Designing a nanobody against a Spirosoma LytTR family regulator

A tyrosine on one of the target's strands is the landmark of this site, with an acidic glutamate close by and a mostly hydrophobic stretch of a neighbouring strand beside it. The target is a LytTR family transcriptional regulator from Spirosoma, possibly just one domain of it, and the binder is a 120-residue nanobody. All structures and binding effects here are computed, and none should be taken as a laboratory measurement.

Target sequence: MVFCLKHEPDLSNQLLNWPPLRVYSAISGHQWLTTADLVYLAGEHNYSWLHWADGSRILIPYTLKRMQTQLPPTSFIRLHRSFVVNRKFVERVETHPTANHQLYLCTGTSLPISRKRWSIVRGQLKLVKVGIGTDR

Starting nanobody: QVQLQESGGGLVQPGGSLRLSCTASESISSLDLIGWYRQISGKERELVARINIKSGSIDYSDSVKGRFTITRDNTKNTVYLQMNSLKRGDTAVYYCNAIRFLGLGSLEIWGQGTQVTVSS

A model of the two together, with the target as the first chain:
């Protein structure tokens, strides 16, 4: 089955007004990176990969759980023990009868939704079923 | 700029062993993480083993636990991946990787990769 976001509430104000992340690089020193362009986070043991809309990524010494607490909670949704997504970039979800469901991003990436979390994620994203899966 | 040079890849039979080496152009004590990723053909790079230099903690992927061992020699600025009980599924390009954390940021440093082929 295919699910899409219902009428999207205006989440842009929280996301746009959220304090940027303060990061350091050896080349440029202090940088402020906006969470509005942060697409998803991928956990890797006690570390997190942060993936931005420009295709760049950064590994940081925070767990996925810890990193999520520093992000706008209405926009950043936990899909899986290893994935958090910014709902701004969610295009659709395709359900699977026996495996993890797949969440597709408008950037071209897909992420798994654990079956255990499906009910919660469907509610958090306010997903609605699309009539495309009919037997016509 | 820190540079990483891998060596020790090659062809090995299933059940065999191989040791990879990665030498850094600067002291590895200046890094935060150093270790190995691999890319199996048709898949994305995945973590194999990694040392946190400051804490000494080590992460292994579940697929290699008990078979692979990562060690370091700070005097030679080198880390080693001892790969035992190799399986055909371990065939991949193995990349040395180092990370320097910069607050909520990092620099990634990658080697060029070394091919490991497990075949009879």
């Amino acid at each position: 089955m295919v699910f899409c976001l219902k009428h999207e509430p205006d989440l842009s104000n929280q996301l746009l007004n959220w304090p940027p992340l303060r990061v350091y690089s050896a080349i440029s020193g202090h940088q402020w990176l906006t969470t509005a362009d942060l697409v998803y986070l991928a956990g890797e043991h006690n570390y997190s990969w942060l993936h931005w809309a420009d295709g760049s990524r950064i590994l940081i010494p925070y767990t996925l759980k810890r990193m999520q607490t520093q992000l706008p909670p209405t926009s950043f949704i936990r899909l899986h023990r290893s994935f958090v997504v910014n709902r701004k970039f969610v295009e659709r979800v395709e359900t699977h009868p026996t495996a993890n469901h797949q969440l597709y991003l408008c950037t071209g990436t897909s992420l798994p939704i654990s079956r255990k979390r499906w009910s919660i994620v469907r509610g958090q994203l306010k997903l609605v079923k699309v009539g495309i899966g009919t037997d016509r | 700029q820190v540079q990483l040079q891998e060596s020790g890849g090659g062809l090995v039979q299933p059940g065999g062993s191989l040791r990879l080496s990665c030498t850094a152009s600067e002291s590895i004590s200046s890094l935060d993480l150093i270790g190995w990723y691999r890319q199996i053909s048709g898949k994305e790079r995945e973590l194999v083993a990694r040392i946190n230099i400051k804490s000494g903690s080590i992460d292994y992927s579940d697929s290699v636990k008990g078979r692979f061992t990562i060690t370091r020699d700070n005097t030679k600025n080198t880390v080693y991946l001892q790969m035992n009980s190799l399986k055909r599924g371990d065939t991949a390009v193995y990349y040395c990787n180092a990370i320097r954390f910069l607050g909520l940021g990092s620099l990634e440093i990658w080697g060029q990769g070394t091919q490991v082929t497990v075949s009879s």

Numbering runs sequentially along each chain and follows no antibody scheme. At the start, that landmark, target Tyr47, is met by binder Leu33, Arg50, Asn52 and Phe101. Target Glu44 hydrogen-bonds to framework Tyr37 and forms a salt bridge with binder Arg50, while CDR3 lies along target residues 57 to 61. Every replacement is in the binder, and each candidate is compared with the parent, meaning the best design so far.

Candidate 1. Once L102N/L104D/G105V is made, the predicted interaction with the target is undermined. In the parent's CDR3, Leu102 rests on target Tyr24 and Leu104 on target Ile60. Polar side chains plausibly suit those greasy partners poorly, though the candidate has no reliable pose in which to check.

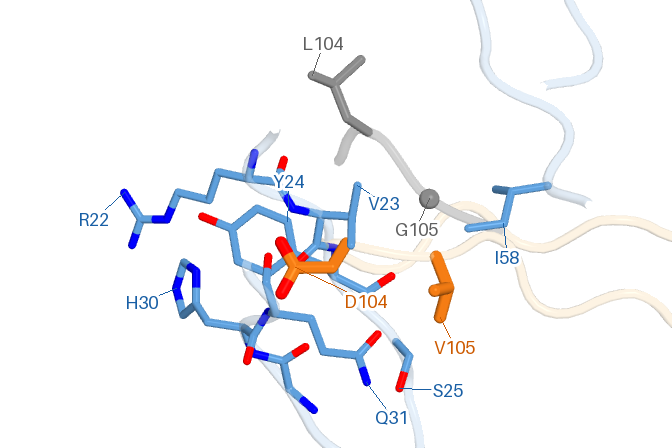
L104D and G105V on the parent's pose near target Tyr24, Gln31 and Ile58, with old side chains gray, new ones orange and target residues blue. Here and below, any dashes link polar atoms that lie close in one sampled model; the text follows the consensus of the predictions, so the two can differ.

Candidate 2. Next is R50M/G105F/E108W, and predicted affinity drops sharply. Arg50 in CDR2 pairs with target Glu44, while Glu108 in CDR3 pairs with target Arg57 and leans on Trp49. Neither methionine nor tryptophan can form a salt bridge, a likely cost, but no dependable complex emerges to separate that from the added bulk at 105.

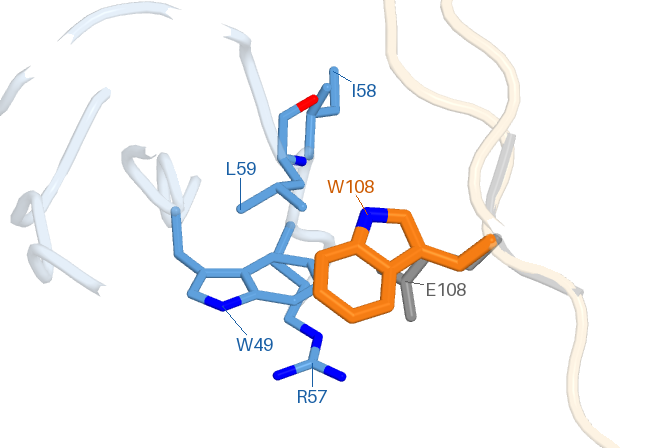
E108W on the parent's pose, beside target Trp49, Arg57 and Leu59.

Candidate 3. By the model's reckoning, the L33W/N52W/G105V variant is a much weaker binder than the parent. Leu33 in CDR1 sits against target Tyr47, and Asn52 in CDR2 hydrogen-bonds to it. Tryptophans at both positions may crowd that ring, although the candidate's placement is too uncertain to say.

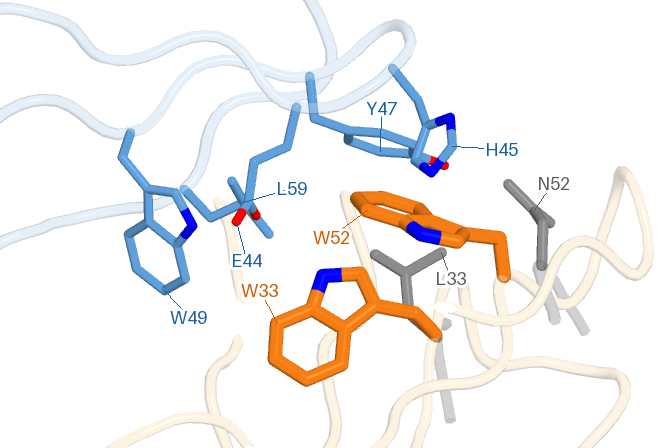
N52W and L33W near target Glu44, Tyr47 and Trp49.

Candidate 4. G103D/L104P/S106L is predicted to render the binder far less potent at binding the target. Ser106 hydrogen-bonds to the backbone of target Leu59, and leucine has no hydroxyl to offer. Trading Gly103 and Leu104 for aspartate and proline also restricts CDR3's backbone. Either could explain why the model cannot settle on a pose.

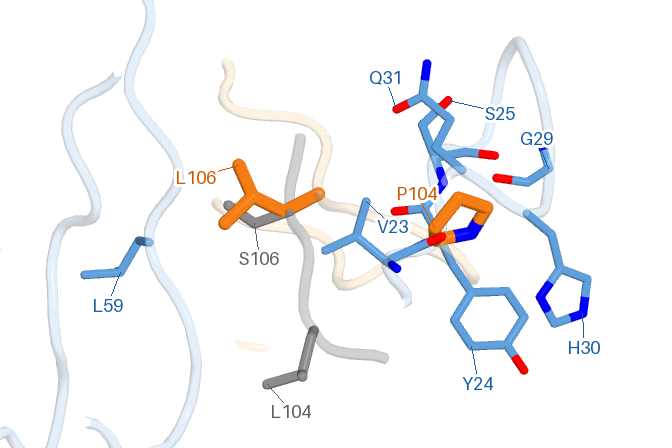
L104P and S106L on the parent's pose, near target Tyr24, Gln31 and Leu59.

Candidate 5. The F101I/L104V/E108D variant probably binds much less strongly, going by the prediction. Binder Phe101 spans target Tyr47, Leu59, Ile60 and Pro61. Each replacement is conservative but smaller, so packing may loosen and Asp108 may fall short of target Arg57. Without a trustworthy pose, that remains inference.

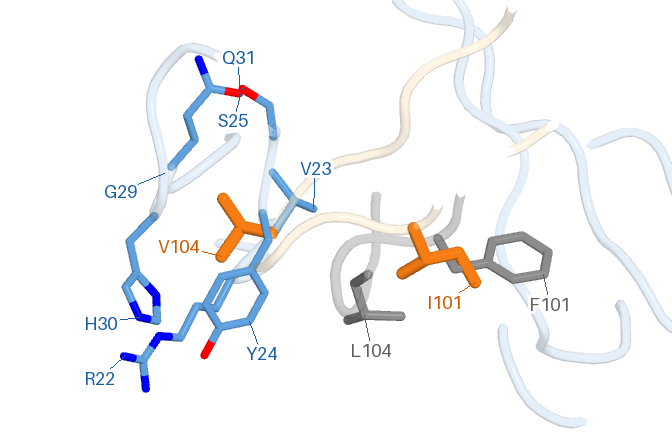
L104V and F101I on the parent's pose, near target Val23, Tyr24 and Gln31.

Candidate 6. Once R50K/N52I/S106Y is made, the modelled interaction is badly undermined. Lysine keeps the charge facing target Glu44 but lacks arginine's flat, multiply hydrogen-bonding tip. Isoleucine cannot repeat Asn52's bond to target Tyr47, and tyrosine is bulky for Ser106's place by the target backbone. No clear binding arrangement is found.

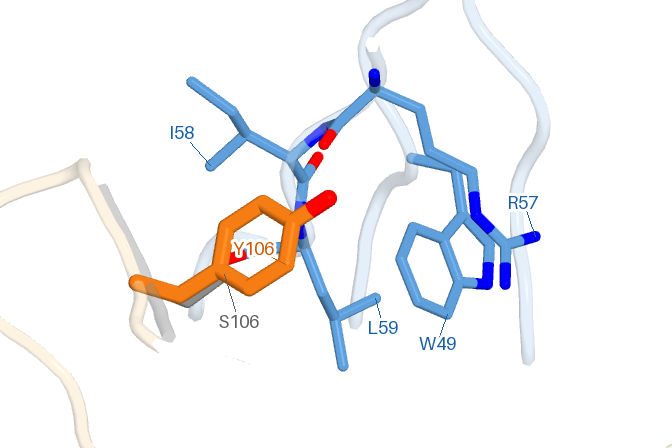
S106Y on the parent's pose, beside target Arg57, Ile58 and Leu59.

Candidate 7. With F101L/L104Y/G105T, predicted affinity improves, and this becomes the parent. Binder Leu101 keeps phenylalanine's contact with target Leu59, gives up the others, and hydrogen-bonds through its backbone to target Ser25. Tyr104 lies on target Gln31 and Leu33, where leucine touched Ile60, and Thr105 only grazes target Ile58. Binder Ile99 gains packing on target Trp49, and the Leu102 backbone bonds to target Ser28. CDR3 seems to have found a better seat, though no single replacement can claim the credit.

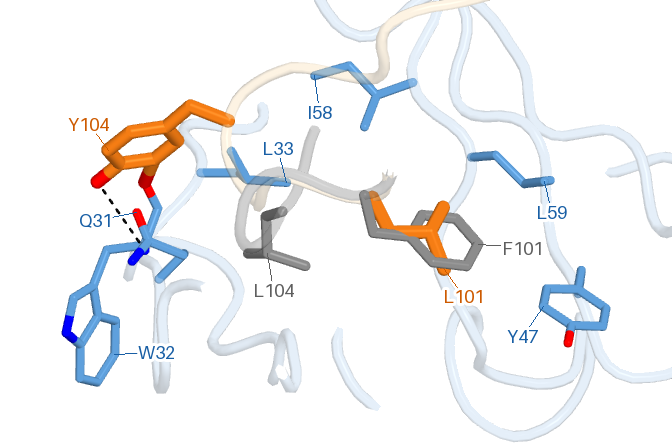
L104Y and F101L near target Gln31, Leu33 and Leu59, with the old binder laid onto the new pose.

Candidate 8. By the model's reckoning, D32F/G103Y/T105L binds far more weakly than the parent. Binder Asp32 only brushes target Ile27, Gly103 skims several residues including target Ser25 and Gln31, and Thr105 grazes target Ile58. Light contact need not mean spare room, and these larger side chains may not fit. The resulting pose is unreliable.

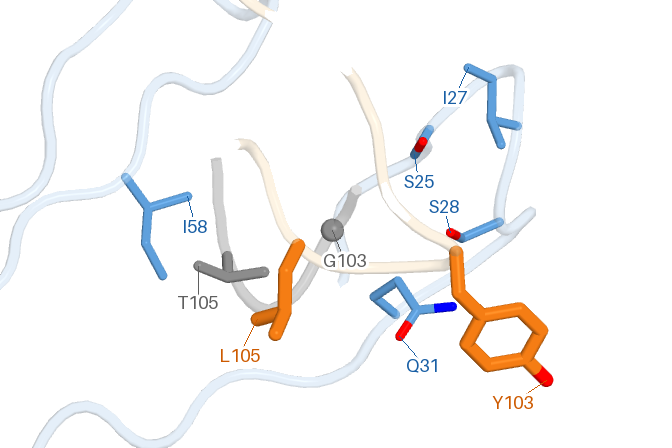
G103Y and T105L on the parent's pose, near target Ser25, Gln31 and Ile58.

Candidate 9. L33Y/D59T/L102R renders the binder much less potent in the prediction. In the parent, binder Leu33 contacts target Tyr47, Asp59 in CDR2 contacts target His45, and the Leu102 backbone bonds to target Ser28. None of these obviously forbids the new side chain, so the contacts leave the loss of a credible pose unexplained.

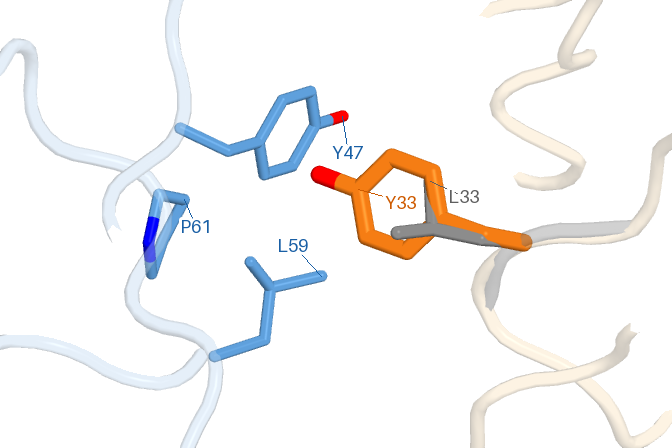
L33Y on the parent's pose, beside target Tyr47, Leu59 and Pro61.

Candidate 10. The D32V/R50K/S106V variant probably binds far less strongly, as modelled. Valine removes the hydroxyl from Ser106, which lies on target Ile58 and bonds to the Leu59 backbone, and lysine again alters the partner of target Glu44. No firm pose results. Like candidate 6, this changes both 50 and 106, so their effects stay entangled.

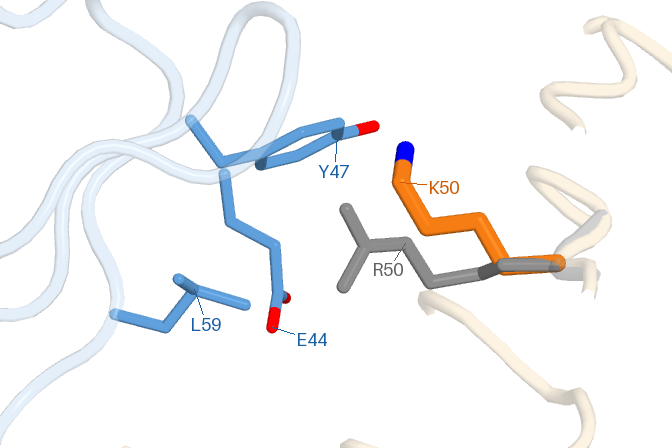
R50K on the parent's pose, beside target Glu44 and Tyr47.

Candidate 11. Once D59T/R100Q/L102R is made, the predicted interaction is strengthened, and all three are carried forward. Binder Thr59 stays against target His45 and adds a hydrogen bond to Asn46, a good job for a small hydroxyl side chain. Arg102 lies on target Ile27 in place of the backbone bond to Ser28, and Gln100 has no lasting contact. Binder Asp32 now engages target Ser25 and Ala26. The gain comes despite losing binder Asn52's bond to target Tyr47 and some packing by binder Ile99 and Leu101. Candidate 9 also contains D59T and L102R, so their company evidently matters.

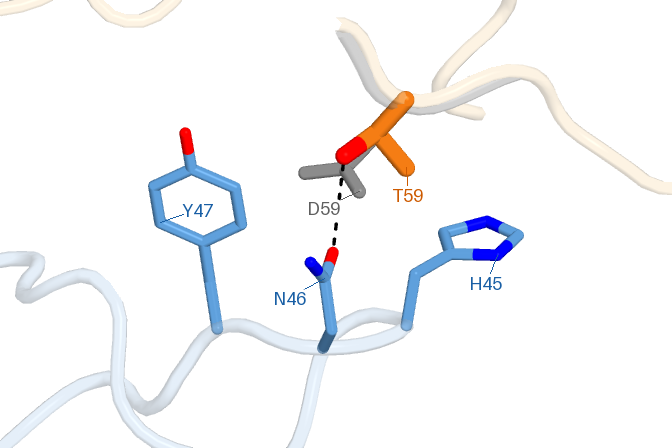
D59T beside target His45, Asn46 and Tyr47, with the old binder laid onto the new pose.

Candidate 12. Next is L31V/L101W/G103L, and predicted affinity worsens greatly. Binder Trp101 trades leucine's packing on target Ser25 and Ile58 for Ala26, Pro61 and a bond to the Leu59 backbone. Leu103 keeps glycine's backbone bond to target Gln31 and adds packing there. In CDR1, however, Val31 makes no lasting contact and Asp32 loses its hold on target Ser25 and Ala26. Bulk in CDR3 may be displacing CDR1.

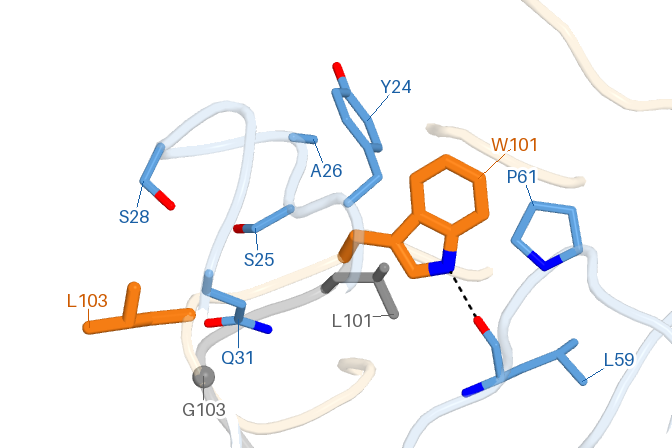
L101W and G103L among target Ser25, Ala26, Gln31 and Pro61.

Candidate 13. By the model's reckoning, D32N/Y104E/T105I is a far weaker binder than the parent. Binder Tyr104 by now nestles against target Leu33 and Trp52 and hydrogen-bonds to Thr34 and Ser56. Glutamate would put a charge where that ring sits, a plausible problem, but Asp32 by target Ala26 changes too, and the model offers no dependable complex.

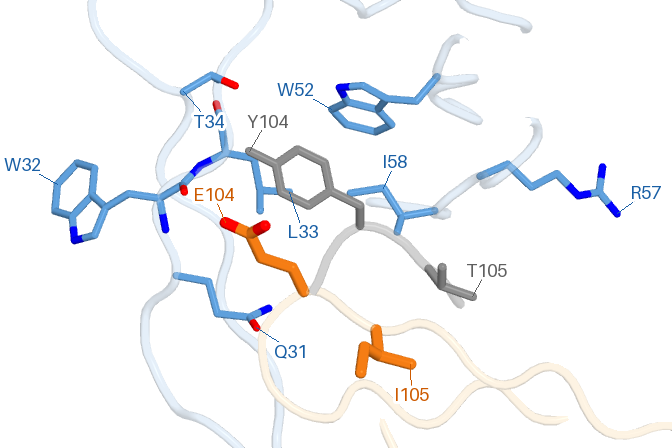
Y104E and T105I on the parent's pose, near target Leu33, Thr34 and Trp52.

Candidate 14. L33R/I99T/L101F is expected to render the binder much less potent. Binder Leu33 covers target Tyr47 and Leu59, an awkward place for a charge, and Thr99 adds polarity near target Trp49. Phenylalanine is the original residue at 101 but may no longer suit the seat between target Ser25 and Ile58. The pose is too uncertain to tell.

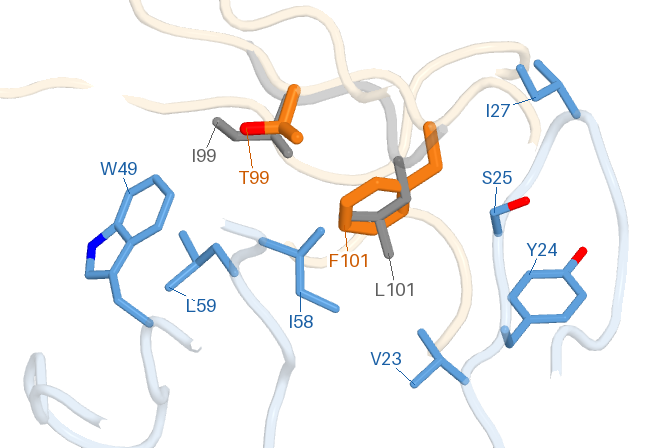
L101F and I99T on the parent's pose, near target Ser25, Trp49 and Ile58.

Candidate 15. The D32N/T105S/S106H variant probably binds far less strongly, and the model places it elsewhere. Binder His106 meets target Lys88 and Phe89, where serine bonded to the backbone of Arg57 and Leu59. Asn32 leaves target Ala26 for Cys106, and Ser105 brushes target Asp37. The new contacts more likely reflect a lost site than a useful alternative.

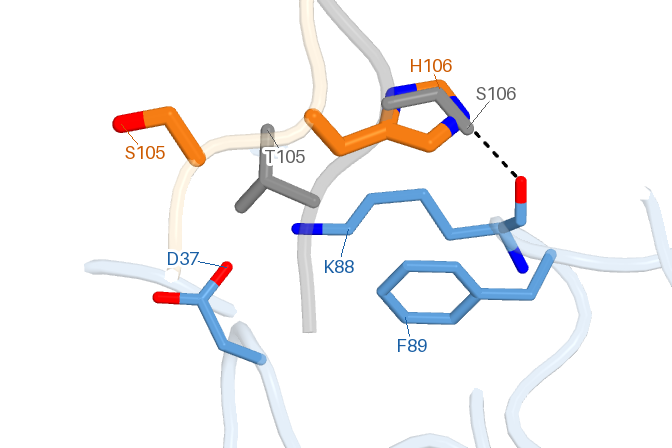
S106H and T105S near target Asp37, Lys88 and Phe89, with the old binder laid onto the new pose.

Candidate 16. Once L33Y/S55D/T105A is made, the computed interaction is strengthened, giving a new parent. Binder Tyr33 keeps leucine's packing on target Tyr47 and Leu59 and adds a hydrogen bond to the Leu59 backbone. Position 55 in CDR2 stays clear of the target, and Ala105 skims target residues 56 to 58 as threonine did. Tyr33 is the most visible explanation, but it is not isolated, and candidate 9 suggests it needs the right surroundings.

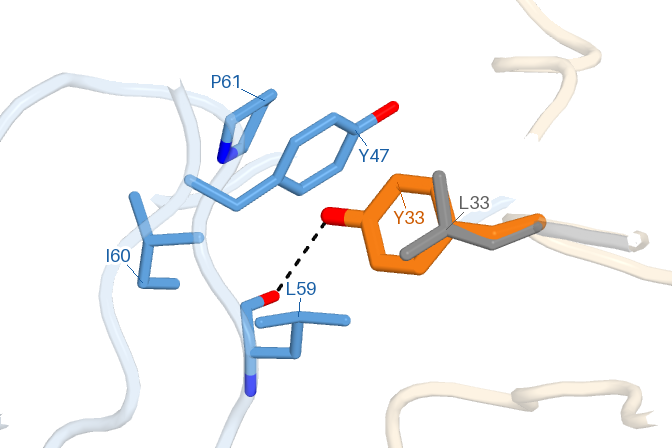
L33Y beside target Tyr47, Leu59, Ile60 and Pro61.

Candidate 17. With R50V/Y104T/A105Y, predicted affinity falls steeply. Valine cannot keep Arg50's salt bridge to target Glu44, and threonine cannot cover target Leu33 and Trp52 as Tyr104 does. A ring at 105, beside target Arg57 and Ile58, apparently does not compensate, and no convincing pose is found.

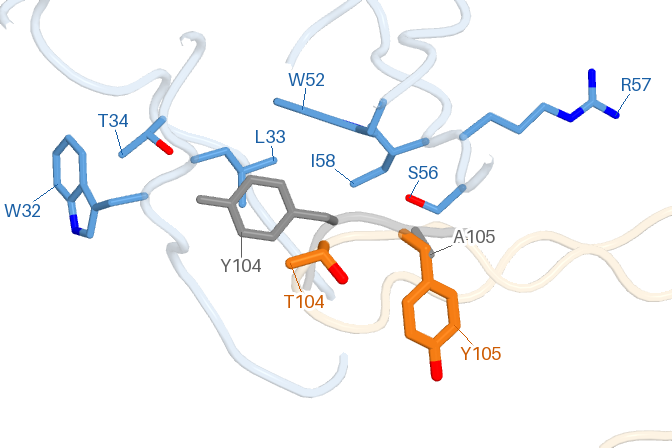
Y104T and A105Y on the parent's pose, near target Leu33, Trp52 and Arg57.

Candidate 18. By the model's reckoning, S30G/G103P/Y104L is a much weaker binder than the parent. Binder Ser30 only brushes target Ala26 and Ile27. Proline lacks the backbone NH that Gly103 may use in bonding to target Gln31, and leucine lacks Tyr104's ring and hydroxyl. These are plausible costs, though the candidate's placement is doubtful.

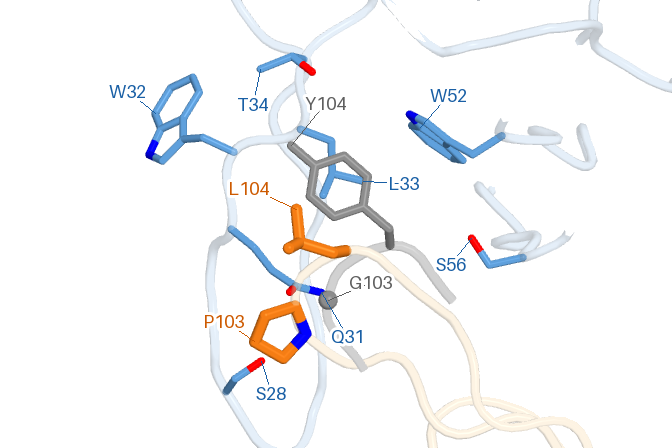
Y104L and G103P near target Gln31, Leu33, Thr34 and Trp52.

The best design overall is candidate 16, with a confidently modelled interface and far better predicted binding than the start. Its net replacements are L33Y/S55D/D59T/R100Q/F101L/L102R/L104Y/G105A.

Final nanobody: QVQLQESGGGLVQPGGSLRLSCTASESISSLDYIGWYRQISGKERELVARINIKDGSITYSDSVKGRFTITRDNTKNTVYLQMNSLKRGDTAVYYCNAIQLRGYASLEIWGQGTQVTVSS

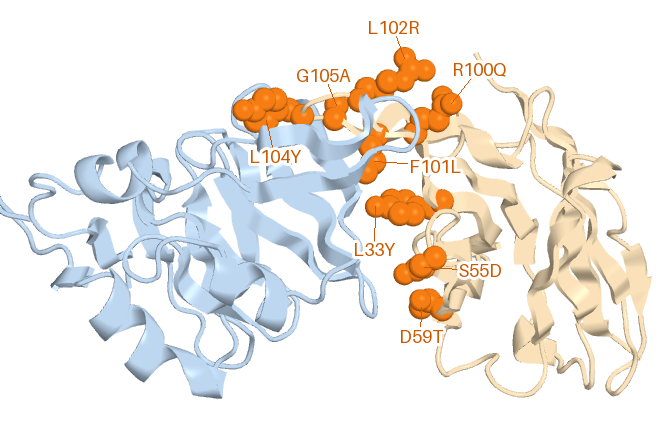
The whole final complex, with the target pale blue, the binder pale orange and side chains that differ from the start as orange spheres.

So what does this target want? The predictions favor keeping charged partners for target Glu44 (binder Arg50, supported by Tyr37 and Leu47) and target Arg57 (binder Glu108, also lying on Trp49). They favor tyrosines that both pack and hydrogen-bond: binder Tyr33 against target Tyr47 and Leu59, and binder Tyr104 against target Leu33, Thr34 and Trp52. Small polar side chains suit the edges, with binder Asp32 at target Ala26, Thr59 at target Asn46 and Ser106 along the target backbone at 57 to 59. The favored CDR3 has a medium hydrophobe, Leu101, between target Ser25 and Ile58, glycine at 103 and a small residue at 105.

The predictions disfavor combinations that remove the salt bridges, put proline at binder 103 or 104, replace Tyr104, or add large side chains at 103, 105 or 106. Since replacements always come in groups, these preferences are inferences, and the same replacement can fare very differently in another combination.